# Designing an antibody Fv against a bacterial DUF4325 domain-containing protein

Target sequence: MDEVKKSVYQIVGNPVCVEADDGMKVYAVLKEFLDHNQTVSLSFLNVEMLTSAFLNTAIGLLYKDYPEEIIKRYVKLEDMQPTDAELLKRVVNTAKLYYKDPERMKKSVKAILGEE

Starting Fv, with each chain numbered sequentially: VH: QVQLVQSGAEVKKPGASVKVSCKASGYTFTIYSIHWVRQAPGQGLEWMGTILPMVGIANYAQKFQGRVSMTRDTSTSTVYMELSSLRYEDTAVYYCARRRDRNYYDKNPYSGLSLAYWGQGTLVTVSS VL: QSVLTQPASVSGSPGQSITISCTGTSSDVEYLDGVSWYQQHPGKAPKLMIYEVSKRPSGVSSRFSGSKSGNTASLTISGLQAEDEADYYCFSRVGPTELVFGGGTKLTVL

Backbone model:
């Protein structure tokens, strides 16, 4: 069965993908495929600029709502420039740590060395 | 111009839920995220989360994850914030606020995170 | 996971300049490029005074200015006036998807 392909450029409507709200548009598309156990190939062709703010919501936020093995099974990424791919690796690694135990992490910053 | 009009004050018992509405006008409702911010009496501002009405996706502050739900109705240009399992410390004024107008020439990745337009606030009192 | 630390209060006399700080962690340096500042008078909704560190919305007095150095953002009010007496909050991203207000600073004009 052929993979369904989706274009970041077309989802966002702009080659400059910098804001979290643009990332939310991409997240919504990916969520639809994940919720229906369907594979999607997301292409970064014609994207001229990416930021961590965009990627944190487009991709990183998936790690809040889905197990990693489910994300890796159904979401395929294509046509990323090497520098953008490195940025995405950092975003994903941070998201995995951040969402693994967000209440423990929050407590560690505020409670253990401050006031408890 | 841009207006955010919130529902009226509410009194709730501990353990109940409250749903506050925020009706938007004067702009294209779907393309700007709306944030919810609360303020307990004599306390500071506390960010609760945001929703992008175009897609109905919300991002919640970690503190409220599991107790808060943000939704919208595009036909009425209205967003909703529902807080469940209410406690006495949830007594607060709840605000909706819309992000600043988008400037496509501004490449600051965080430019859309400032809150330019605010509703009048909704007092929610949790008491026995 | 981060908090934004503001002094609990500051005071000044009419005509003076005052500065309110907003300090994050070392991981917040880039995030603070989006910092915004809000003024709140008692019983009123907050008002946006500064966005993106140093930009001023239309209608906000040029007596209000903003800056940032490393992980500390600052709001400066010059030519202090009685109506400047209010609470002031900074607001910024502090994690991948987390936004936070600073604890707030009460400005008293003596």
């Amino acid at each position: 069965m052929d993979e369904v392909k989706k274009s970041v450029y077309q989802i966002v409507g702009n080659p400059v993908c910098v804001e979290a709200d643009d990332g939310m548009k991409v997240y919504a598309v990916l969520k639809e495929f994940l919720d229906h156990n369907q594979t999607v190939s997301l292409s970064f062709l014609n994207v001229e600029m990416l930021t961590s703010a965009f990627l944190n919501t487009a991709i990183g936020l998936l790690y809040k709502d889905y197990p990693e093995e489910i994300i890796k099974r159904y979401v395929k990424l294509e046509d990323m420039q090497p520098t953008d791919a490195e940025l995405l690796k950092r975003v994903v690694n941070t998201a995995k740590l951040y969402y693994k135990d967000p209440e423990r992490m929050k407590k560690s910053v505020k409670a253990i060395l401050g006031e408890e | 111009q841009v207006q955010l009009v919130q529902s009226g004050a509410e009194v709730k018992k501990p353990g109940a839920s409250v749903k506050v509405s925020c009706k938007a006008s004067g702009y294209t409702f779907t393309i700007y995220s709306i944030h919810w911010v609360r303020q307990a009496p004599g306390q500071g501002l506390e960010w609760m989360g945001t929703i992008l009405p175009m897609v109905g996706i919300a991002n919640y502050a970690q503190k409220f994850q599991g107790r808060v739900s943000m939704t919208r109705d595009t036909s009425t240009s209205t967003v909703y914030m529902e807080l469940s399992s209410l406690r006495y410390e949830d007594t607060a004024v709840y605000y909706c606020a819309r992000r600043r107008d988008r400037n496509y020439y501004d490449k600051n990745p965080y430019s859309g995170l400032s809150l330019a337009y605010w509703g009048q606030g909704t007092l929610v009192t949790v008491s026995s | 996971q981060s908090v934004l630390t503001q002094p609990a209060s500051v005071s000044g006399s009419p005509g003076q300049s005052i500065t309110i700080s907003c300090t994050g962690t070392s991981s917040d340096v880039e995030y603070l490029d989006g910092v915004s500042w809000y003024q709140q008078h008692p019983g009123k909704a907050p008002k946006l005074m500064i966005y993106e560190v140093s930009k001023r919305p239309s209608g906000v007095s040029s007596r209000f200015s903003g800056s940032k150095s490393g992980n500390t953002a600052s709001l400066t009010i010059s030519g202090l006036q009685a109506e400047d007496e209010a609470d002031y909050y900074c607001f910024s991203r502090v994690g991948p998807t987390e936004l936070v207000f600073g604890g707030g600073t009460k400005l008293t004009v003596l």

All structures and binding effects described here are inferred by computation, not measured.

## Variant 1: heavy-chain Ser33Arg/Val55Tyr

In the starting design, the first template, heavy-chain Ser33 hydrogen-bonds to target Asp21, and Val55 rests against target Ala28. Enlarging both is predicted to weaken binding greatly, and no reliable binding pose emerges. Arginine could in principle pair with aspartate, but either new side chain may be too large for its site.

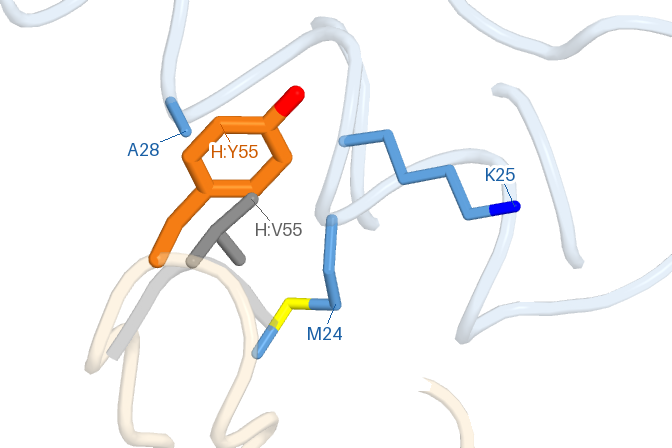
Heavy-chain Val55Tyr is laid onto the template's pose near target Met24, Lys25 and Ala28, with the old side chain gray, the new one orange and target residues blue. Throughout, dashed lines are the polar contacts of just the one model drawn; the text goes by what most predictions agree on, which may be fewer bonds.

## Variant 2: light-chain Glu30Arg/Glu98Thr

Light-chain Glu30 grazes target Ser52, and light-chain Glu98 grazes target Tyr98. Predicted affinity decreases sharply when both are replaced, leaving the complex without a well-defined structure. Such faint contacts do not explain the loss, although removing two negative charges and adding a positive one may matter.

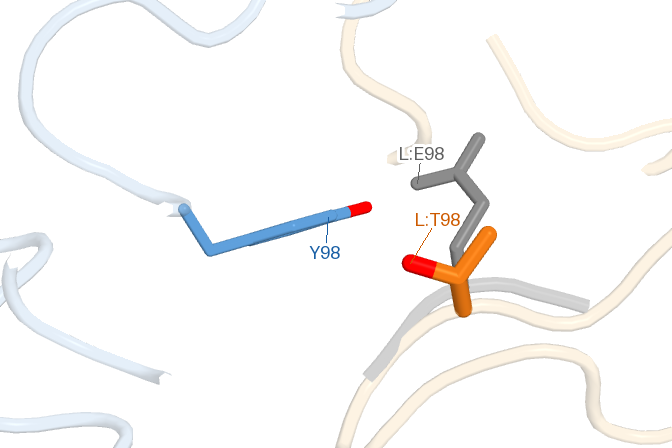
Light-chain Glu98Thr is superimposed on the template's pose beside target Tyr98.

## Variant 3: heavy-chain Lys107Tyr/light-chain Thr97Leu

Heavy-chain Lys107 lies against target Met49, while light-chain Thr97 hydrogen-bonds to target Tyr99. The pair of substitutions is predicted to weaken binding severely, and the Fv cannot be placed with confidence. Leucine lacks threonine's hydroxyl, and tyrosine lacks lysine's charge and flexibility, but their effects cannot be separated here.

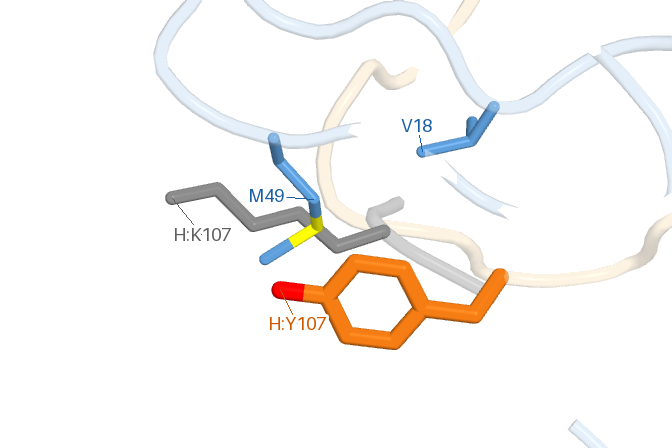
Heavy-chain Lys107Tyr is shown with target Val18 and Met49.

## Variant 4: heavy-chain Arg102Tyr

Heavy-chain Arg102, in CDR-H3, forms salt bridges with target Glu19 and Asp22, though it also approaches the like-charged target Lys25. With tyrosine here, predicted affinity decreases steeply and the pose becomes uncertain. A neutral ring cannot form salt bridges, which probably outweigh the repulsion from Lys25.

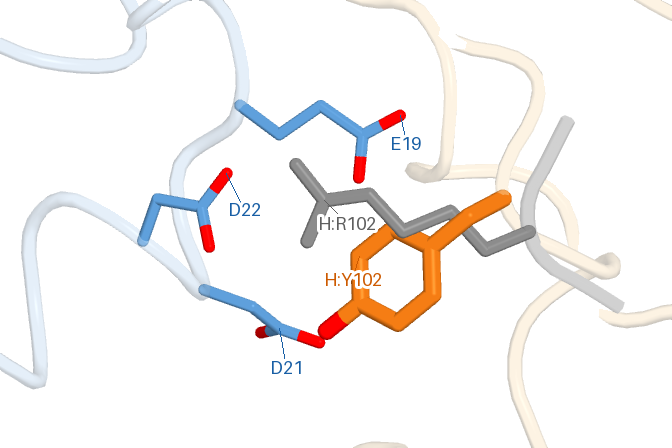
Heavy-chain Arg102Tyr is shown with target Glu19, Asp21 and Asp22.

## Variant 5: heavy-chain Leu52Lys

Heavy-chain Leu52, in CDR-H2, sits against target Asp21. Lysine is predicted to weaken binding markedly, and no dependable complex results. An acidic neighbor does not guarantee a useful salt bridge: the site may need leucine's branched nonpolar shape, and target Lys25 is nearby to oppose a new positive charge.

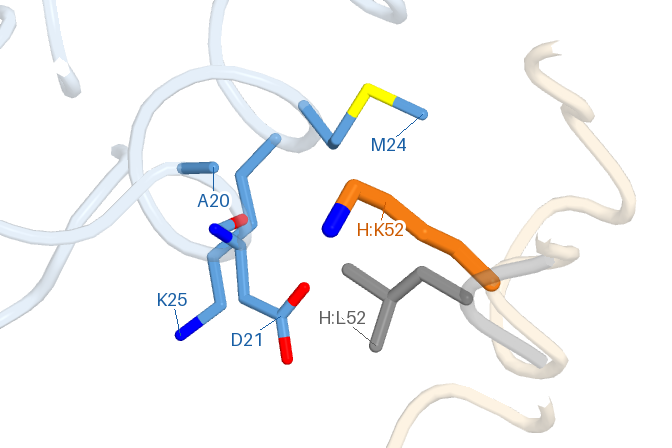
Heavy-chain Leu52Lys is overlaid on the template's pose with target Ala20, Asp21, Met24 and Lys25.

## Variant 6: heavy-chain Lys107Leu/light-chain Gly95Lys

Heavy-chain Lys107 contacts target Met49, whereas light-chain Gly95 has no consistent partner. This combination brings a large decrease in predicted affinity, with no trustworthy pose. Both replacements of Lys107 have now fared poorly, suggesting that its reach or charge is useful, but each came with a second substitution that could be responsible.

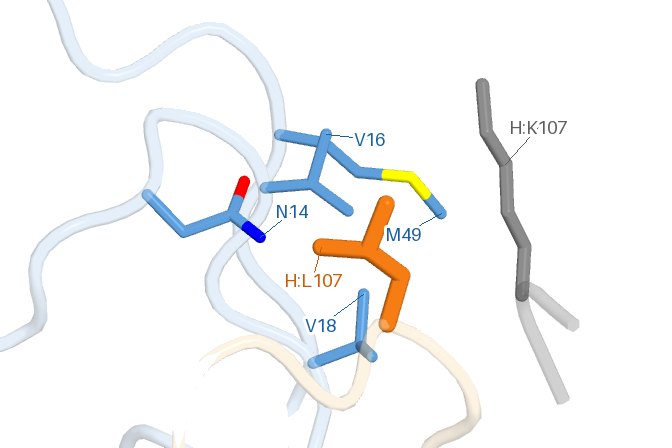
Heavy-chain Lys107Leu is placed on the template's pose near target Asn14, Val16, Val18 and Met49.

## Variant 7: light-chain Gly95Phe

Light-chain Gly95, in CDR-L3, has no side chain and makes no lasting contact with the target. Phenylalanine is predicted to strengthen binding greatly, and this variant becomes the template.

The new ring lies against target Tyr98. The pose shifts, bringing light-chain Pro96 against target Thr94 and breaking the hydrogen bond between heavy-chain Gln62 and target Tyr98. Burying aromatic surface where there was no contact plausibly repays that loss.

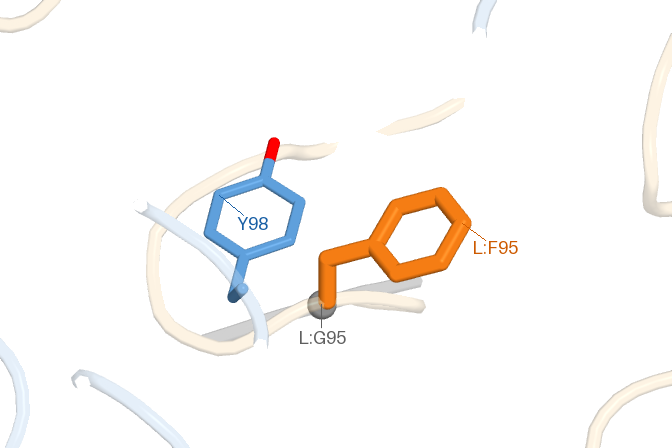
Light-chain Gly95Phe is shown with target Tyr98.

## Variant 8: heavy-chain Ile57Thr

Heavy-chain Ile57, in CDR-H2, nestles against target Met24, Tyr27 and Ala28. Predicted affinity decreases drastically with threonine, and the binding mode is left unresolved. Threonine keeps the branching but is smaller and polar, so it probably covers this hydrophobic helical face poorly.

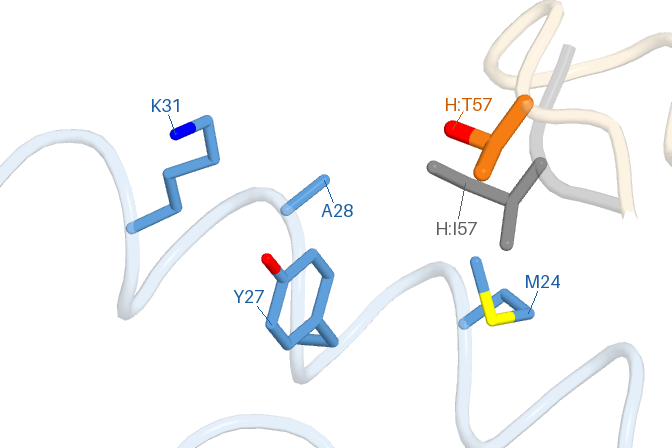
Heavy-chain Ile57Thr is shown with target Met24, Tyr27, Ala28 and Lys31.

## Variant 9: heavy-chain Ser111Tyr/light-chain Pro96Trp

Heavy-chain Ser111 hydrogen-bonds to target Glu19. Light-chain Pro96 touches target Asn56, Thr94 and Tyr98, and its backbone hydrogen-bonds to Asn56. Making both residues aromatic is predicted to weaken binding.

Trp96 spreads farther, reaching target Gly60, Val91, Ala95 and Tyr99 and hydrogen-bonding to the last, while light-chain Phe95 gains contact with target Thr94. However, the backbone bond to Asn56 disappears, and Tyr111 touches Glu19 without bonding to it. Hydrogen bonds from heavy-chain Asn59 and Gln65 to target Lys64, and from light-chain Thr97 to target Tyr99, also break. The added packing apparently cannot compensate.

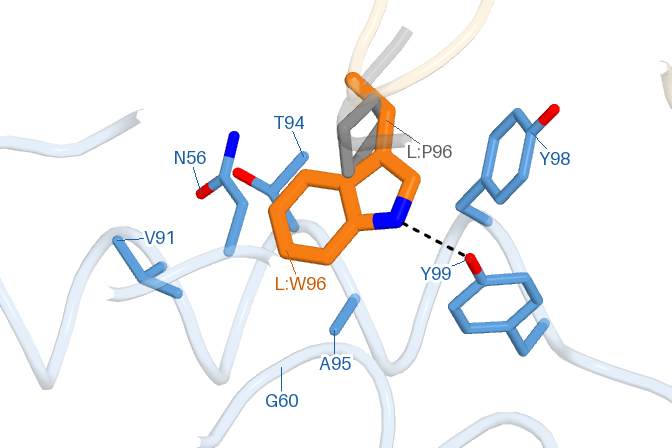
Light-chain Pro96Trp is shown with target Asn56, Gly60, Val91, Thr94, Ala95, Tyr98 and Tyr99.

## Variant 10: heavy-chain Tyr32Asn/light-chain Thr97Leu

Heavy-chain Tyr32, in CDR-H1, only brushes target Asp21. Light-chain Thr97 contacts target Asn56 and hydrogen-bonds to target Tyr99. Predicted affinity increases, and both substitutions enter the template.

Asn32 remains marginal to the interface. Leu97 gives up the hydrogen bond but fits against target Asn56, Thr57, Leu61 and Tyr99, while light-chain Pro96 loses contact with target Tyr98. Leucine seems suited to this partly nonpolar surface, but this variant does not show which substitution supplies the gain.

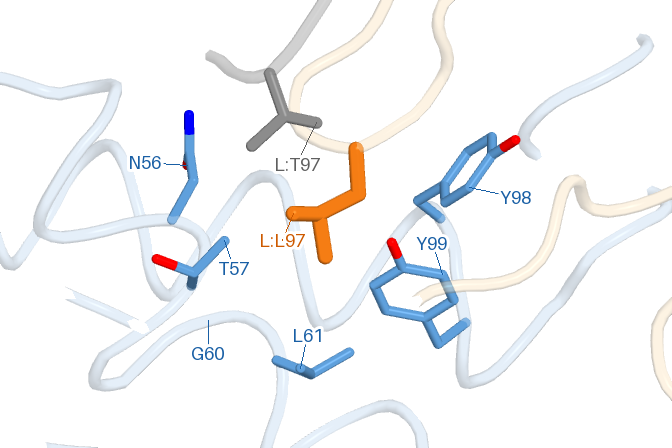
Light-chain Thr97Leu is shown with target Asn56, Thr57, Gly60, Leu61, Tyr98 and Tyr99.

## Variant 11: heavy-chain Arg102Ile

Heavy-chain Arg102 still pairs with target Glu19 and Asp22 in the current template. Isoleucine is predicted to weaken binding substantially, and no convincing pose is found. As with tyrosine, nonpolar bulk seems a poor substitute for a positive charge beside these carboxylates.

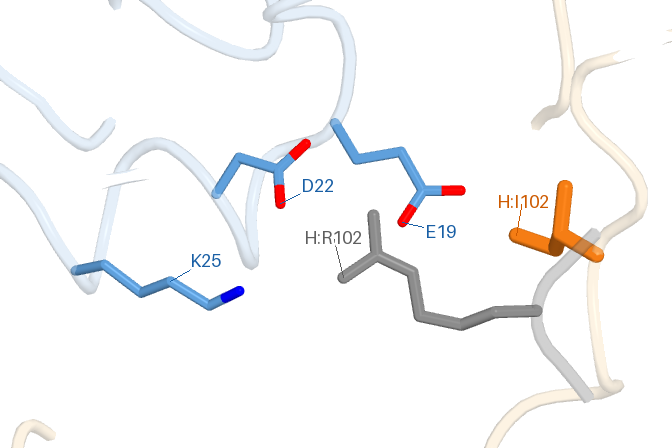
Heavy-chain Arg102Ile is laid onto the template's pose near target Glu19, Asp22 and Lys25.

## Variant 12: heavy-chain Ala58Ile/Ser111Thr

Heavy-chain Ala58 lightly touches target Met24 and Leu61, and Ser111 hydrogen-bonds to target Glu19. A large decrease in predicted affinity follows their replacement. Thr111 retains the hydrogen bond, and Ile58 merely skims target Lys64. These contacts do not account for the drop, though either branched side chain might strain its loop.

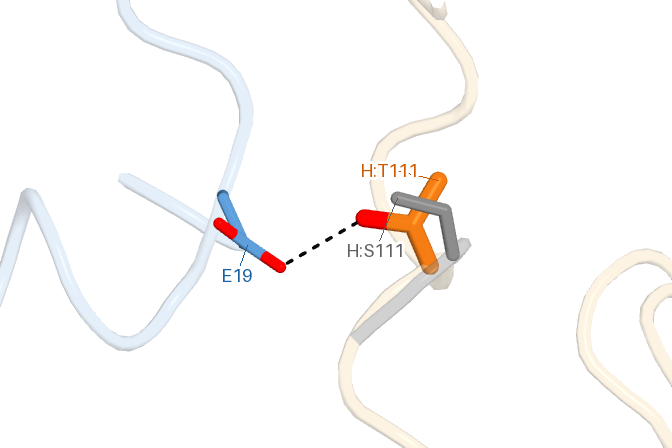
Heavy-chain Ser111Thr is shown with target Glu19.

## Variant 13: heavy-chain Asn32Tyr

Heavy-chain Asn32 makes only glancing contact with target Asp21. Restoring the original tyrosine is predicted to weaken binding greatly, and the pose is no longer well defined.

This reversal isolates one half of variant 10: Asn32 matters when light-chain Leu97 is present, so leucine alone cannot claim that gain. The contacts offer no explanation, and an indirect effect on loop shape is one possibility.

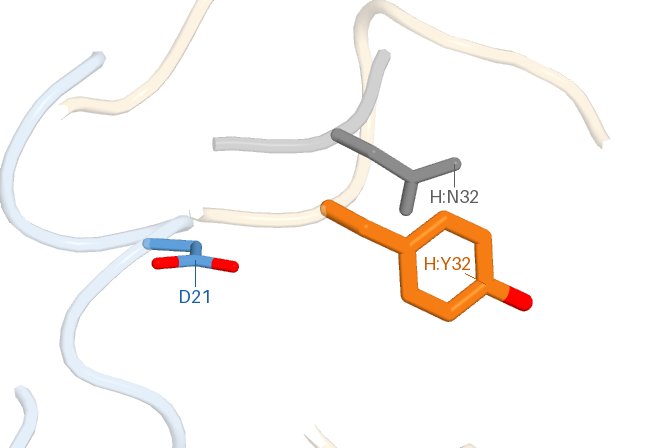
Heavy-chain Asn32Tyr is shown with target Asp21.

## Variant 14: heavy-chain Arg102Asn

Heavy-chain Arg102 bridges target Glu19 and Asp22. With asparagine, predicted affinity decreases sharply and the Fv finds no reliable orientation. Asparagine can donate hydrogen bonds but is short and neutral, so polarity alone appears insufficient.

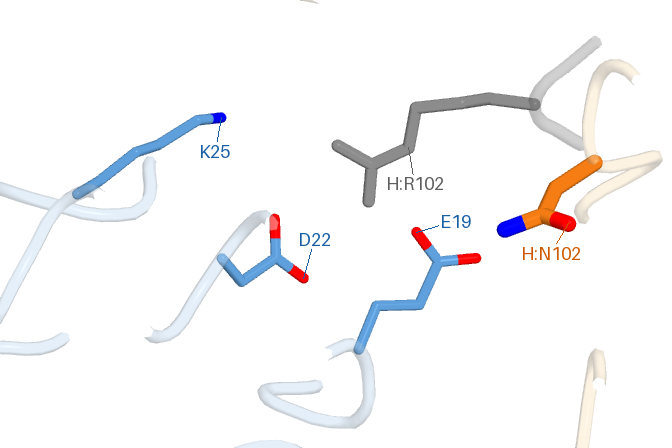
Heavy-chain Arg102Asn is superimposed on the template's pose with target Glu19, Asp22 and Lys25.

## Variant 15: heavy-chain Met54Gln/Tyr110Gly

Heavy-chain Met54 lies along target Lys25, while Tyr110 scarcely reaches target Ser52 and Ala53. Together these substitutions are predicted to strengthen binding, and both are carried into the template.

Gln54 keeps the contact with Lys25, and Gly110 has no steady partner. Heavy-chain Gln62 now meets target Met105 and Val109, and heavy-chain Arg102 gains a hydrogen bond to the backbone of target Val16. Light-chain Glu98 loses a hydrogen bond to target Tyr98. Glutamine may suit a charged neighbor, and glycine may let CDR-H3 settle differently, but neither is tested alone.

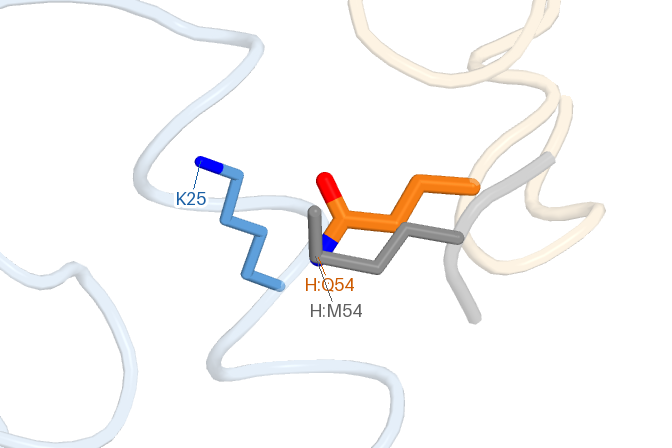
Heavy-chain Met54Gln is shown with target Lys25.

## Variant 16: heavy-chain Arg102Lys/Tyr104Trp

Heavy-chain Arg102 holds target Glu19, Asp22 and the Val16 backbone, and Tyr104 rests on target Asn14. Predicted affinity is essentially unchanged, so the template is kept.

Lys102 preserves both salt bridges, but loses the Val16 bond and approaches target Lys25. Trp104 contacts target Gly13 and Asn14, with a backbone hydrogen bond to the latter, and light-chain Val3 gains a backbone-to-backbone bond with target Ile112. Gains and losses may cancel. Set beside the three neutral replacements, this result points to positive charge as the main requirement at position 102.

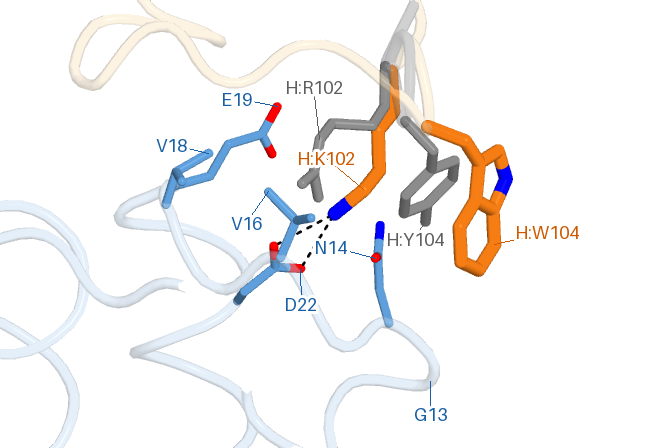
Heavy-chain Arg102Lys/Tyr104Trp is shown with target Gly13, Asn14, Val16, Val18, Glu19 and Asp22.

## The resulting design

The best design is variant 15, carrying heavy-chain Tyr32Asn/Met54Gln/Tyr110Gly and light-chain Gly95Phe/Thr97Leu. Its predicted affinity is much higher than that of the starting Fv, and its interface is modelled with confidence.

Final sequence: VH: QVQLVQSGAEVKKPGASVKVSCKASGYTFTINSIHWVRQAPGQGLEWMGTILPQVGIANYAQKFQGRVSMTRDTSTSTVYMELSSLRYEDTAVYYCARRRDRNYYDKNPGSGLSLAYWGQGTLVTVSS VL: QSVLTQPASVSGSPGQSITISCTGTSSDVEYLDGVSWYQQHPGKAPKLMIYEVSKRPSGVSSRFSGSKSGNTASLTISGLQAEDEADYYCFSRVFPLELVFGGGTKLTVL

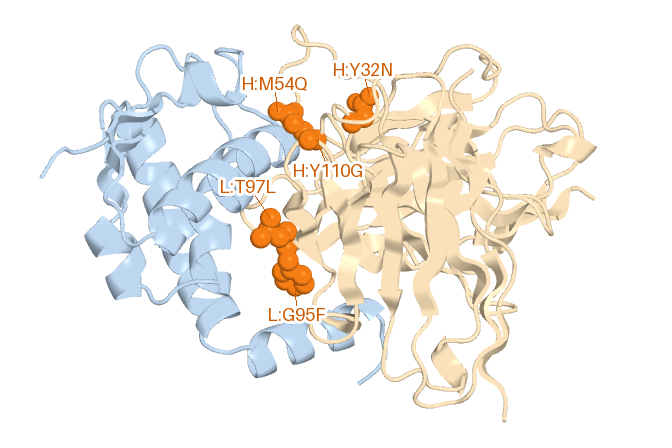
The final complex is shown with the target pale blue, the binder pale orange and side chains that differ from the start as orange spheres.

## What this target wants from a binder

The predictions favor positive charge facing the target's acidic Glu19, Asp21 and Asp22. Heavy-chain Arg99 and Arg102 supply it, supported by hydrogen bonds from the small heavy-chain Ser33 and Ser111. Lysine appears tolerable at position 102, at least alongside Trp104.

The target helix bearing Met24, Tyr27 and Ala28 is best met by aliphatic side chains, here heavy-chain Leu52, Val55 and Ile57. In the light chain, the predictions favor an aromatic ring at position 95, which first meets target Tyr98 but lies against target Ser108 in the final model. Light-chain Pro96 contacts target Asn56, and Leu97 covers target Thr57, Leu61 and Tyr99. Leu97 is favored in company with heavy-chain Asn32, and heavy-chain Gln54 and Gly110 are supported only as a pair.

The clearest things to avoid in the heavy chain are a neutral residue at 102, lysine at 52, threonine at 57 and a return to tyrosine at 32. Replacing heavy-chain Lys107, or enlarging heavy-chain Ser33, Ser111 or light-chain Pro96, is also disfavored, though only on the evidence of paired substitutions.